Student: One lysine in a loop of the target stands out, because binder side chains crowd around it. The target is a pseudouridine synthase RsuA/RluA-like domain-containing protein from Saprospirales, and the binder is a nanobody, numbered sequentially along its chain.
Target sequence: MLQIHIIKETKDWMVISKPAGIQVERNPFGPSVESLVYAHLEAERRNPYVGIVHRLDRVTTGVVLVAKHRSVLRKLNRQFVEKDVRKTYLAAVSQPPPSEQGTLHHWLEKDRAAKRAIVHKEPIGKARECLLNYKVLTTTSDNRTLLELEPLTGRYHQIRAQLAFEGCPVAGDVHYGAAQPYQDHHIMLHAWKLEFFDERKKDRRLVEAPLPEWAEALK
Starting nanobody: QVQLVESGGGLVQPGGSLRLSCAASGFTGSPNLMAWFRQAPGKEREGVSWLNVKSGRTTYVDSVKDRFTISRHNANNTVYLQMNMLKPEDTAIYYCAAYVNVGGGGFDGDLIYWGQGTQVTVSS

Predicted starting complex, target first:
Amino acid sequence: MLQIHIIKETKDWMVISKPAGIQVERNPFGPSVESLVYAHLEAERRNPYVGIVHRLDRVTTGVVLVAKHRSVLRKLNRQFVEKDVRKTYLAAVSQPPPSEQGTLHHWLEKDRAAKRAIVHKEPIGKARECLLNYKVLTTTSDNRTLLELEPLTGRYHQIRAQLAFEGCPVAGDVHYGAAQPYQDHHIMLHAWKLEFFDERKKDRRLVEAPLPEWAEALK
Amino acid sequence: QVQLVESGGGLVQPGGSLRLSCAASGFTGSPNLMAWFRQAPGKEREGVSWLNVKSGRTTYVDSVKDRFTISRHNANNTVYLQMNMLKPEDTAIYYCAAYVNVGGGGFDGDLIYWGQGTQVTVSS
Repeated sequence: MLQIHIIKETKDWMVISKPAGIQVERNPFGPSVESLVYAHLEAERRNPYVGIVHRLDRVTTGVVLVAKHRSVLRKLNRQFVEKDVRKTYLAAVSQPPPSEQGTLHHWLEKDRAAKRAIVHKEPIGKARECLLNYKVLTTTSDNRTLLELEPLTGRYHQIRAQLAFEGCPVAGDVHYGAAQPYQDHHIMLHAWKLEFFDERKKDRRLVEAPLPEWAEALK
Repeated sequence: QVQLVESGGGLVQPGGSLRLSCAASGFTGSPNLMAWFRQAPGKEREGVSWLNVKSGRTTYVDSVKDRFTISRHNANNTVYLQMNMLKPEDTAIYYCAAYVNVGGGGFDGDLIYWGQGTQVTVSS
């Protein structure tokens, strides 16, 4: 039975650790972050509000911030729009990028038929600019590499697509060219940390998901 | 029409200091995030520092942390990069960038504007 892991819960919001294999928003085919949070909150009140603030890909694990009230959703959405939220990811790749750190700067468009992002190194057509900061945390003797990532834009499949374009697809991400799968609907990409402003406390919050086994092994 | 104009680059000896300026104009509102990027000879452009315009929060890449300071003037759209303890590896063209959300939620609605760049050279 798939169960939700709550990292932090307040009167206004909660942060959960999303498992791989489920999407954030409700769907008719199985559990989602939204439906699991609803079930959790329903234990304390009828018809609770669940406000989806941001999403992770189905295959991605890690932090998801959820609003418990409509007014809180509006305030949190404003922070995402105003870039007052910082998101830090971890990824495993089969070989290090050319530099120990840098910024990947590309133009990305969604291919709806193929359900994937197409990345270009120059502006073209309807492709939109995307920026991804990275740094290498560790590289093993067999070139397995742990990356720390900070997306500066939030395009469709951005991290997966930009890393693949640079020759460093996320481990397990066969849709973007990894040599081998990892687990069913699960790639080695993890939404590790989320930093945002807590309006009630008038203070910034840093919330951290536990590391997955693959990341622990590489630290 | 949005314009970003960098100034303050130049030649400086190792250990020296420079202050870069970025004058931003032509926005209907304020940008959400201002940033400095740099491109060293033969390398890709990389981020250096970011300033959230509303909150004042700043972020730096590790290689410049504690040496560089991003700041803004309260009354206008000018952003600065104070660069101290400069090293030869800081030699690059420095670019100002501004992030503007033009509708849609979160990070997906961003447009990014770039300045033309200003040269910083650190050598003896």
Which lysine is it, and what surrounds it?

Tutor: It is the target's Lys83. In the starting model, the binder's Leu33 and Phe107 lie against it and the binder's Asp110 forms a salt bridge with it. Nearby are the target's acidic Glu82 and Asp84, its basic Arg128 and Arg155, and a greasy patch including Leu131 and Leu152. All of this, structures and outcomes alike, is computed; no assay stands behind it.

Student: Start with p.Tyr99Phe, in CDR3. Tyr99 rests on the target's Leu131. How does the mutant bind compared with the starting design?

Tutor: It is predicted to bind far more tightly, so it becomes the incumbent. Phe99 now touches the target's Lys83, Leu131 and Leu152. The ring stays and only the hydroxyl goes, so a likely reason is that a fully nonpolar ring suits this greasy patch better.

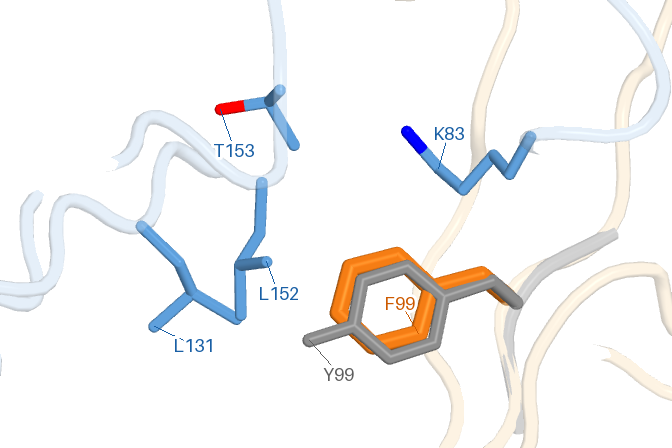
Close-up of p.Tyr99Phe, with the old side chain in gray, the new one in orange and the target's Lys83, Leu131, Leu152 and Thr153 in blue. Only one of the repeated predictions is pictured each time, with dashes for its possible hydrogen bonds; the discussion ignores those that don't recur across predictions.

Student: Next is p.Thr59Ser + p.Asp108Lys. Thr59, in CDR2, only grazes the target's Arg86. Asp108, in CDR3, forms salt bridges with the target's Arg128 and Arg155, and its backbone hydrogen-bonds to both. What's the verdict?

Tutor: Unfavourable, with much weaker binding predicted; the incumbent stays. Ser59 grazes Arg86 just as threonine did. Lys108 keeps only the backbone hydrogen bond to the target's Arg128. A positive side chain facing two arginines probably hurts, though the pair was not tested separately.

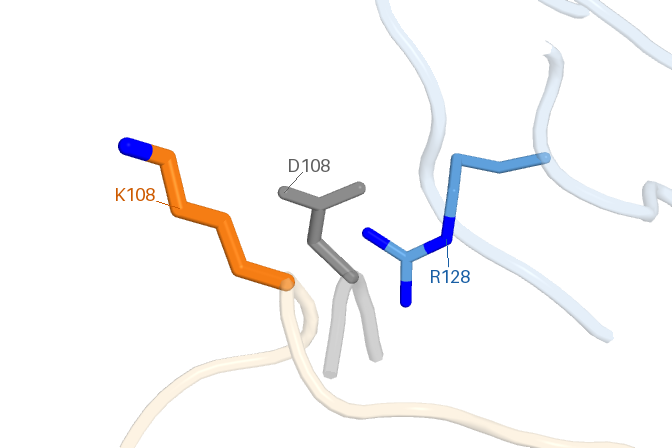
Close-up of p.Asp108Lys, with the target's Arg128.

Student: Now p.Phe107Leu, also in CDR3. Phe107 lies against the target's Phe80, Lys83, Val85, Lys87, Leu152 and Thr153, and its backbone pairs with that of Gly154. Stronger binder, weaker binder or no change?

Tutor: No change, by prediction, so the incumbent is kept. Leu107 touches only the target's Phe80. The contacts don't explain how so much can be lost at so little cost; perhaps the aromatic ring was contributing less than its many neighbours suggest.

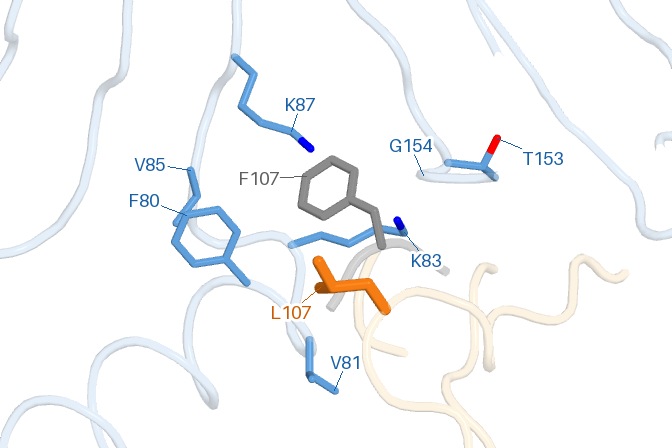
Close-up of p.Phe107Leu, with the target's Phe80, Val81, Lys83, Val85, Lys87, Thr153 and Gly154.

Student: Then p.Arg57Met + p.Phe99Tyr. Arg57, in CDR2, lies along the target's Arg204, a like charge. Phe99 covers the target's Lys83, Leu131 and Leu152. Does this mutant gain or lose affinity?

Tutor: It is predicted to lose a great deal, and the incumbent stands. The model gives no reliable placement for it, so there are no new contacts to read. Tyr99 alone would simply restore the starting design, already predicted far weaker, so the hydroxyl is a likely culprit. What Met57 adds can't be told.

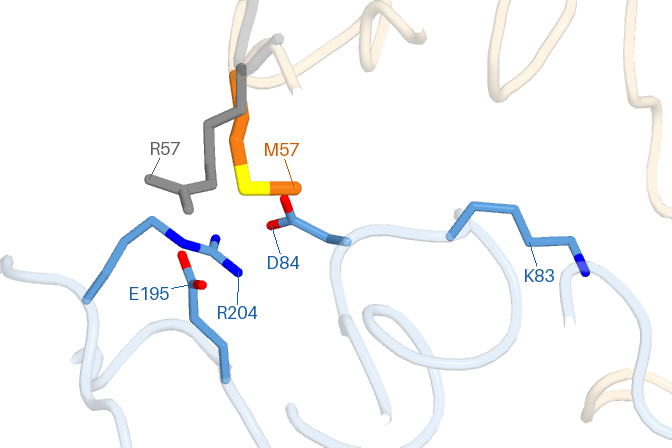
Close-up of p.Arg57Met, with the target's Lys83, Asp84, Glu195 and Arg204.

Student: What about p.Asn32Arg + p.Asp110Gln? Asn32, in CDR1, touches the target's Glu82 and Lys83 and hydrogen-bonds to the backbone of Val81. Asp110, in CDR3, has its salt bridge to Lys83 and a backbone hydrogen bond to Arg155. Is the pair tolerated?

Tutor: No, a large loss of affinity is predicted, and the incumbent remains. Again the model can't settle on a binding arrangement. The pair adds a positive charge near the target's Lys83 and removes a negative one, which probably works against binding, but neither mutation can be blamed alone.

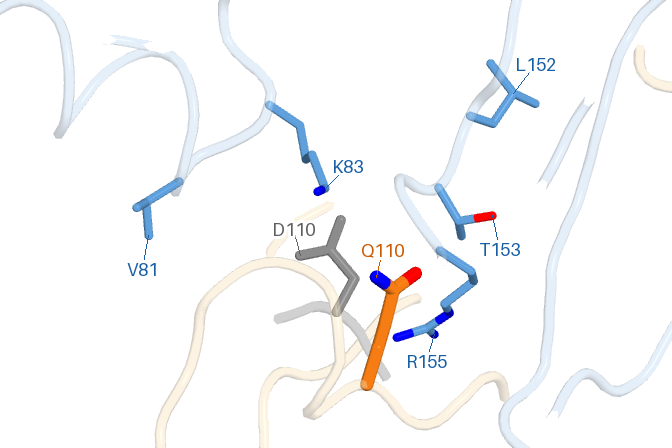
Close-up of p.Asp110Gln, with the target's Val81, Lys83, Leu152, Thr153 and Arg155.

Student: Position 32 returns in p.Asn32Asp + p.Asn52Arg. Asn32 has the contacts just described; Asn52, in CDR2, hydrogen-bonds to the backbone of the target's Glu82 and Lys83. How does this mutant compare?

Tutor: It is predicted to bind more tightly, and becomes the incumbent. Arg52 forms a salt bridge with the target's Glu150, lies against Arg86 and hydrogen-bonds to the backbone of Lys83 and Val85. Asp32 still touches Glu82 and Lys83 but loses the bond to Val81. The new salt bridge is a plausible source of the gain, though the two mutations came together.

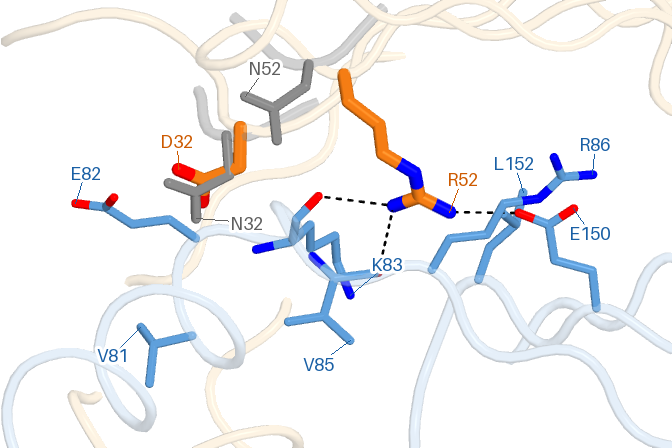
Close-up of p.Asn32Asp + p.Asn52Arg, with the target's Val81, Glu82, Lys83, Val85, Arg86, Glu150 and Leu152.

Student: Now p.Leu33Glu + p.Arg52Tyr. Leu33, in CDR1, rests on the target's Lys83, and Arg52 has the contacts you just listed. The verdict?

Tutor: Unfavourable, with much weaker binding predicted, so the incumbent stays. No dependable pose emerges. Tyrosine is uncharged and can't replace the salt bridge to the target's Glu150, which may be part of the problem; the share due to Glu33 is unknown.

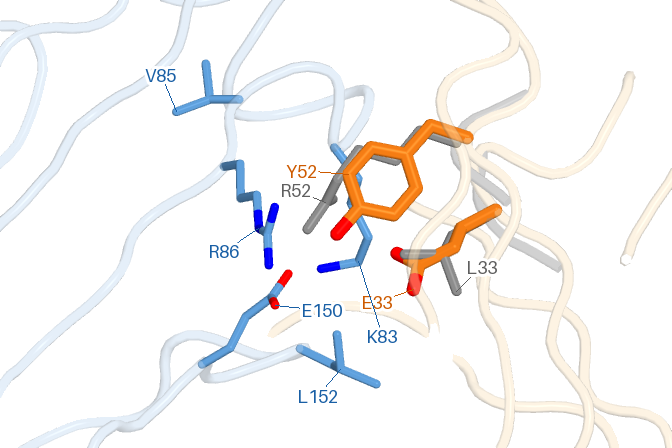
Close-up of p.Leu33Glu + p.Arg52Tyr, with the target's Lys83, Val85, Arg86, Glu150 and Leu152.

Student: p.Gly29Phe is in CDR1, where Gly29 makes no lasting contact with the target. Which bin?

Tutor: Weaker binder, by prediction, and the incumbent is kept. Phe29 doesn't reach the target either, and the only shift is that the binder's Arg52 now also touches the target's Lys83. The contacts don't explain the loss. A bulky ring in place of glycine might disturb the loop itself, but that is a guess.

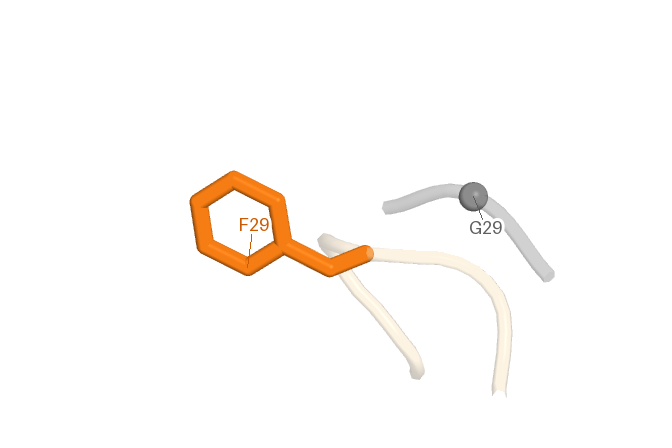
Close-up of p.Gly29Phe, with no target residue near enough to be drawn.

Student: Then p.Asp32Thr, where Asp32 touches the target's Glu82 and Lys83. Is affinity gained or lost?

Tutor: Neither; predicted affinity is conserved, and the incumbent stays. Thr32 touches the same two target residues. The negative charge at position 32 therefore seems to matter little in this design.

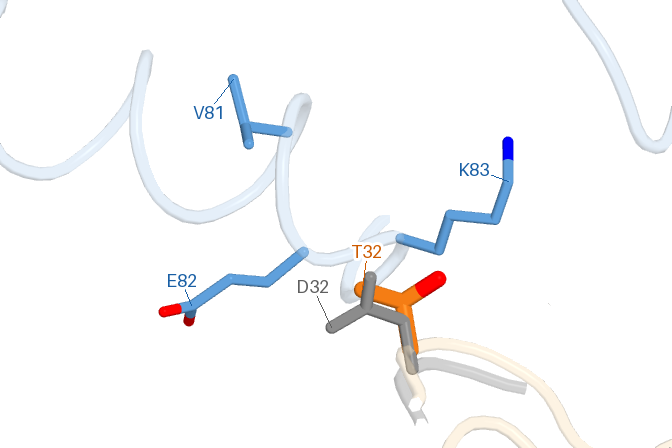
Close-up of p.Asp32Thr, with the target's Val81, Glu82 and Lys83.

Student: Next comes p.Val102Pro + p.Phe107Glu, both in CDR3. Val102 has no lasting contact with the target, while Phe107 now touches only Phe80 and Gly154. Is that tolerated?

Tutor: Yes, and affinity is even predicted to improve, so this is the new incumbent. Glu107 still touches the target's Phe80 and adds a salt bridge with Lys87. Pro102 stays clear of the target, and the binder's Asp110 gains a salt bridge with Arg155. Opposite charges meeting at Lys87 probably help, but the proline's part can't be separated.

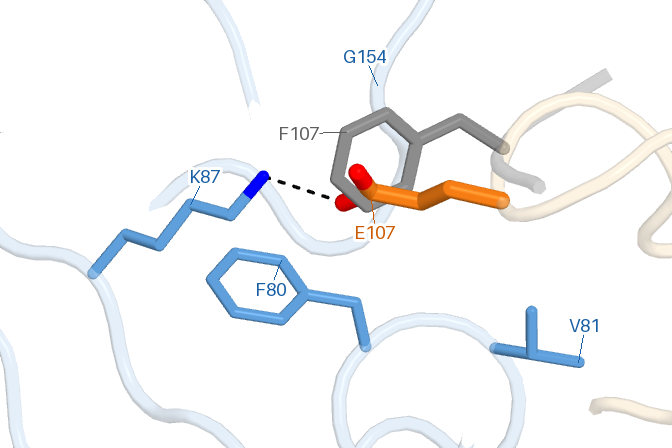
Close-up of p.Phe107Glu, with the target's Phe80, Val81, Lys87 and Gly154.

Student: Consider p.Arg57Gly + p.Asp110Lys. Arg57 now has a salt bridge with the target's Glu195 and lies along Arg204. Asp110 has salt bridges with Lys83 and Arg155, and a backbone hydrogen bond to Arg128. How does the mutant bind?

Tutor: Far more weakly than the incumbent, by prediction, so nothing is carried forward. Gly57 reaches nothing on the target. Lys110 hydrogen-bonds to the backbone of the target's Val81 but sits near Lys83, a like charge. That repulsion is a likely cost, alongside the lost Arg57 contacts, and the pair can't be untangled.

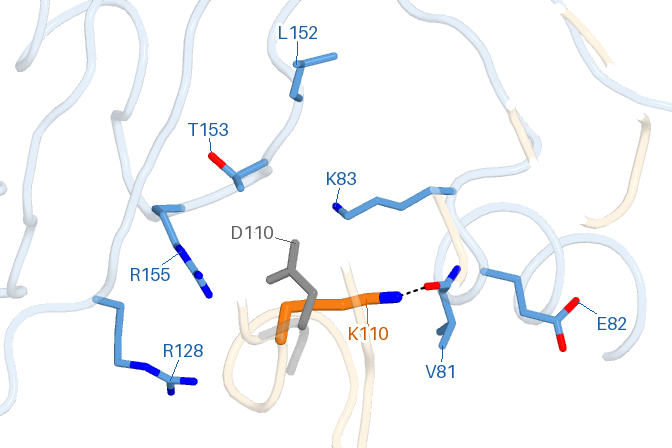
Close-up of p.Asp110Lys, with the target's Val81, Glu82, Lys83, Arg128, Leu152, Thr153 and Arg155.

Student: p.Ser55Trp + p.Arg57Glu stays in CDR2. Ser55 hydrogen-bonds to the target's Asp84, and Arg57 has the contacts we just covered. The verdict?

Tutor: Neutral: binding is predicted to be unchanged, and the incumbent stays. Trp55 spreads over the target's Asp84, Val85, Arg86, Glu195 and Arg204, while Glu57 forms a salt bridge with Arg86. These new contacts may offset the lost bridge to Glu195.

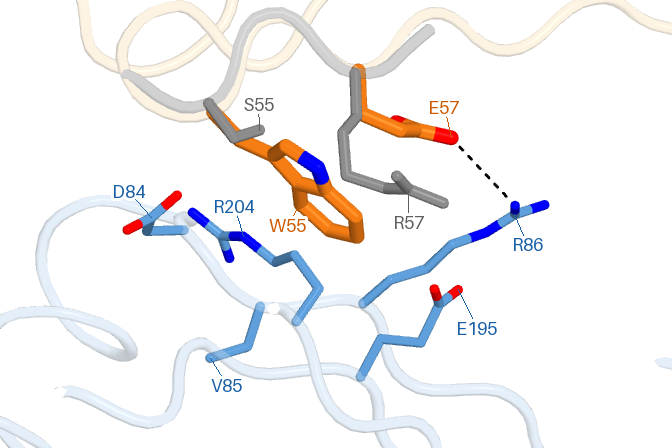
Close-up of p.Ser55Trp + p.Arg57Glu, with the target's Asp84, Val85, Arg86, Glu195 and Arg204.

Student: Now p.Glu107Gly + p.Asp110Gly. Glu107 bridges to the target's Lys87 and touches Phe80; Asp110 bridges to Lys83 and Arg155. Which bin?

Tutor: Weaker binder, by a wide predicted margin; the incumbent holds. Gly107 touches nothing on the target, and Gly110 has only backbone hydrogen bonds to Arg128 and Arg155. Two acidic side chains vanish from a basic surface, which probably explains much of the loss, without saying which matters more.

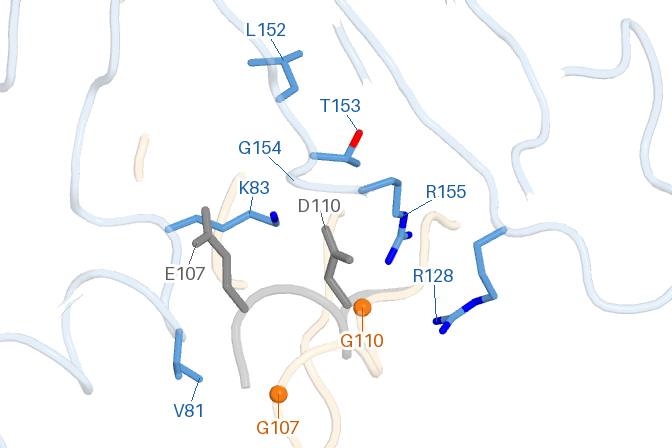
Close-up of p.Glu107Gly + p.Asp110Gly, with the target's Val81, Lys83, Arg128, Leu152, Thr153, Gly154 and Arg155.

Student: What of p.Leu33Gln + p.Asp108Trp? Leu33 rests on the target's Lys83. Asp108 has a salt bridge with Arg155 and backbone hydrogen bonds to Arg128 and Arg155. Gain or loss?

Tutor: A large loss of affinity is predicted, so the incumbent stays. Gln33 still touches the target's Lys83. Trp108 keeps both backbone bonds and lies against Arg155, but has no charge to pair with it. That missing salt bridge is a likely cause, though Gln33 may contribute.

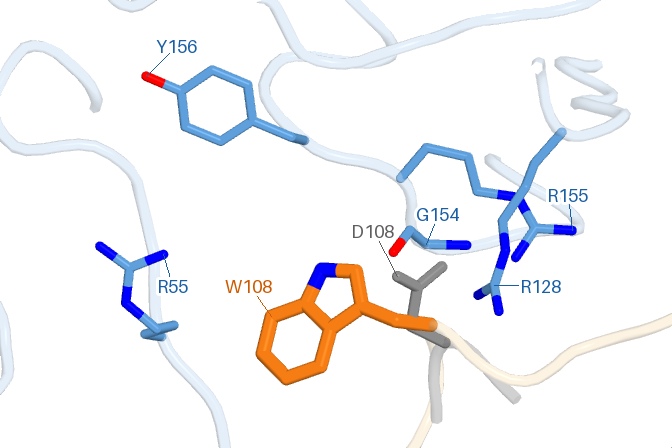
Close-up of p.Asp108Trp, with the target's Arg55, Arg128, Gly154, Arg155 and Tyr156.

Student: And p.Asp108Pro, alone at that same position, with the same aspartate contacts at stake. Is it tolerated?

Tutor: No, affinity is predicted to fall sharply, and the incumbent is unchanged. Pro108 keeps the backbone bond to the target's Arg128 but loses both links to Arg155. With a single mutation, the loss belongs to position 108, and the missing negative charge is again a likely reason.

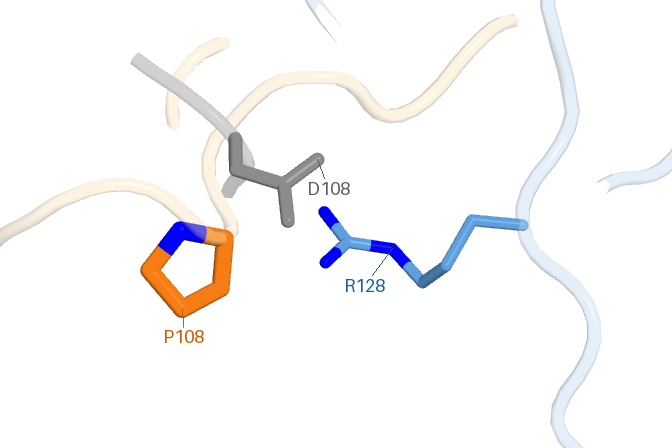
Close-up of p.Asp108Pro, with the target's Arg128.

Student: p.Asp110Gln now comes by itself, with Asp110 still bridging the target's Lys83 and Arg155 and its backbone bonded to Arg128. How does it compare?

Tutor: It is predicted to bind more weakly than the incumbent, which stays. Gln110 touches the target's Lys83 and Thr153 and hydrogen-bonds to the backbone of Leu152, yet both salt bridges are gone. An uncharged side chain probably can't make up for them.

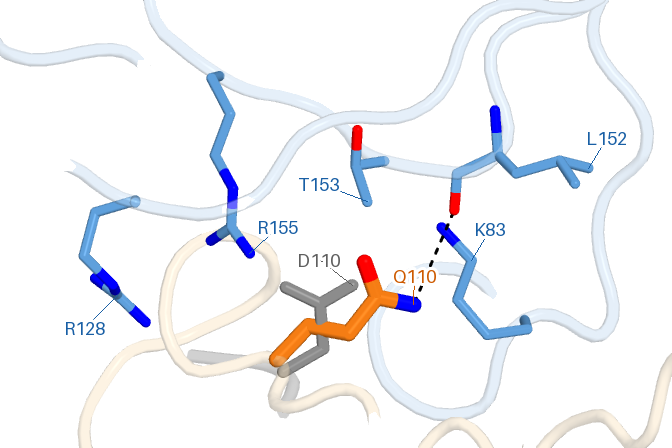
Close-up of p.Asp110Gln, with the target's Lys83, Arg128, Leu152, Thr153 and Arg155.

Student: So which design ends up best overall?

Tutor: The one carrying p.Asn32Asp, p.Asn52Arg, p.Tyr99Phe, p.Val102Pro and p.Phe107Glu, predicted to bind far better than the start.
Best design: QVQLVESGGGLVQPGGSLRLSCAASGFTGSPDLMAWFRQAPGKEREGVSWLRVKSGRTTYVDSVKDRFTISRHNANNTVYLQMNMLKPEDTAIYYCAAFVNPGGGGEDGDLIYWGQGTQVTVSS

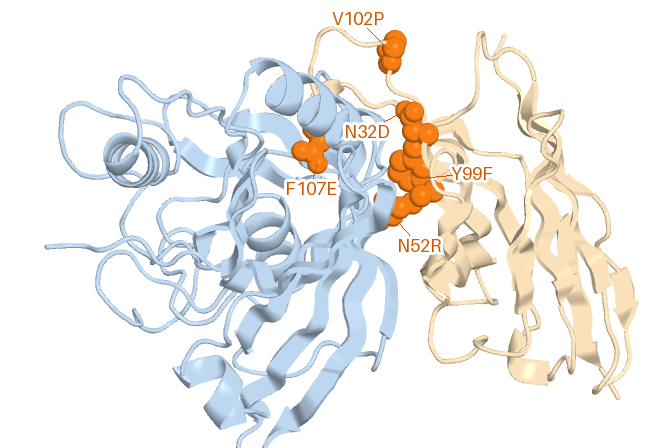
The whole final complex, with the target in pale blue, the binder in pale orange and the side chains that differ from the start as orange spheres.

Student: What does this target want from a binder?

Tutor: The predictions favor acidic side chains facing its basic surface. Asp108, by the target's Arg155, is the clearest case: lysine, tryptophan and proline all came out far worse, the proline on its own. Asp110, by Lys83 and Arg155, is next: glutamine alone weakened binding, and lysine and glycine appeared only in failing pairs. Position 99 favors phenylalanine over tyrosine, against Leu131 and Leu152.

Arg52 looks valuable opposite the target's Glu150, but it was only ever changed alongside another residue. Position 107 is more forgiving: leucine matched phenylalanine, and glutamate arrived with a gain shared with Pro102. Position 32 accepts aspartate or threonine. Arg57 can give way to glutamate when Trp55 comes too. Leu33 is best left alone, since its replacements came only in losing pairs.

What to avoid, then, is positive charge at 108 or 110, loss of their acids, a hydroxyl on the ring at 99, and bulk at Gly29, even though that residue never touches the target.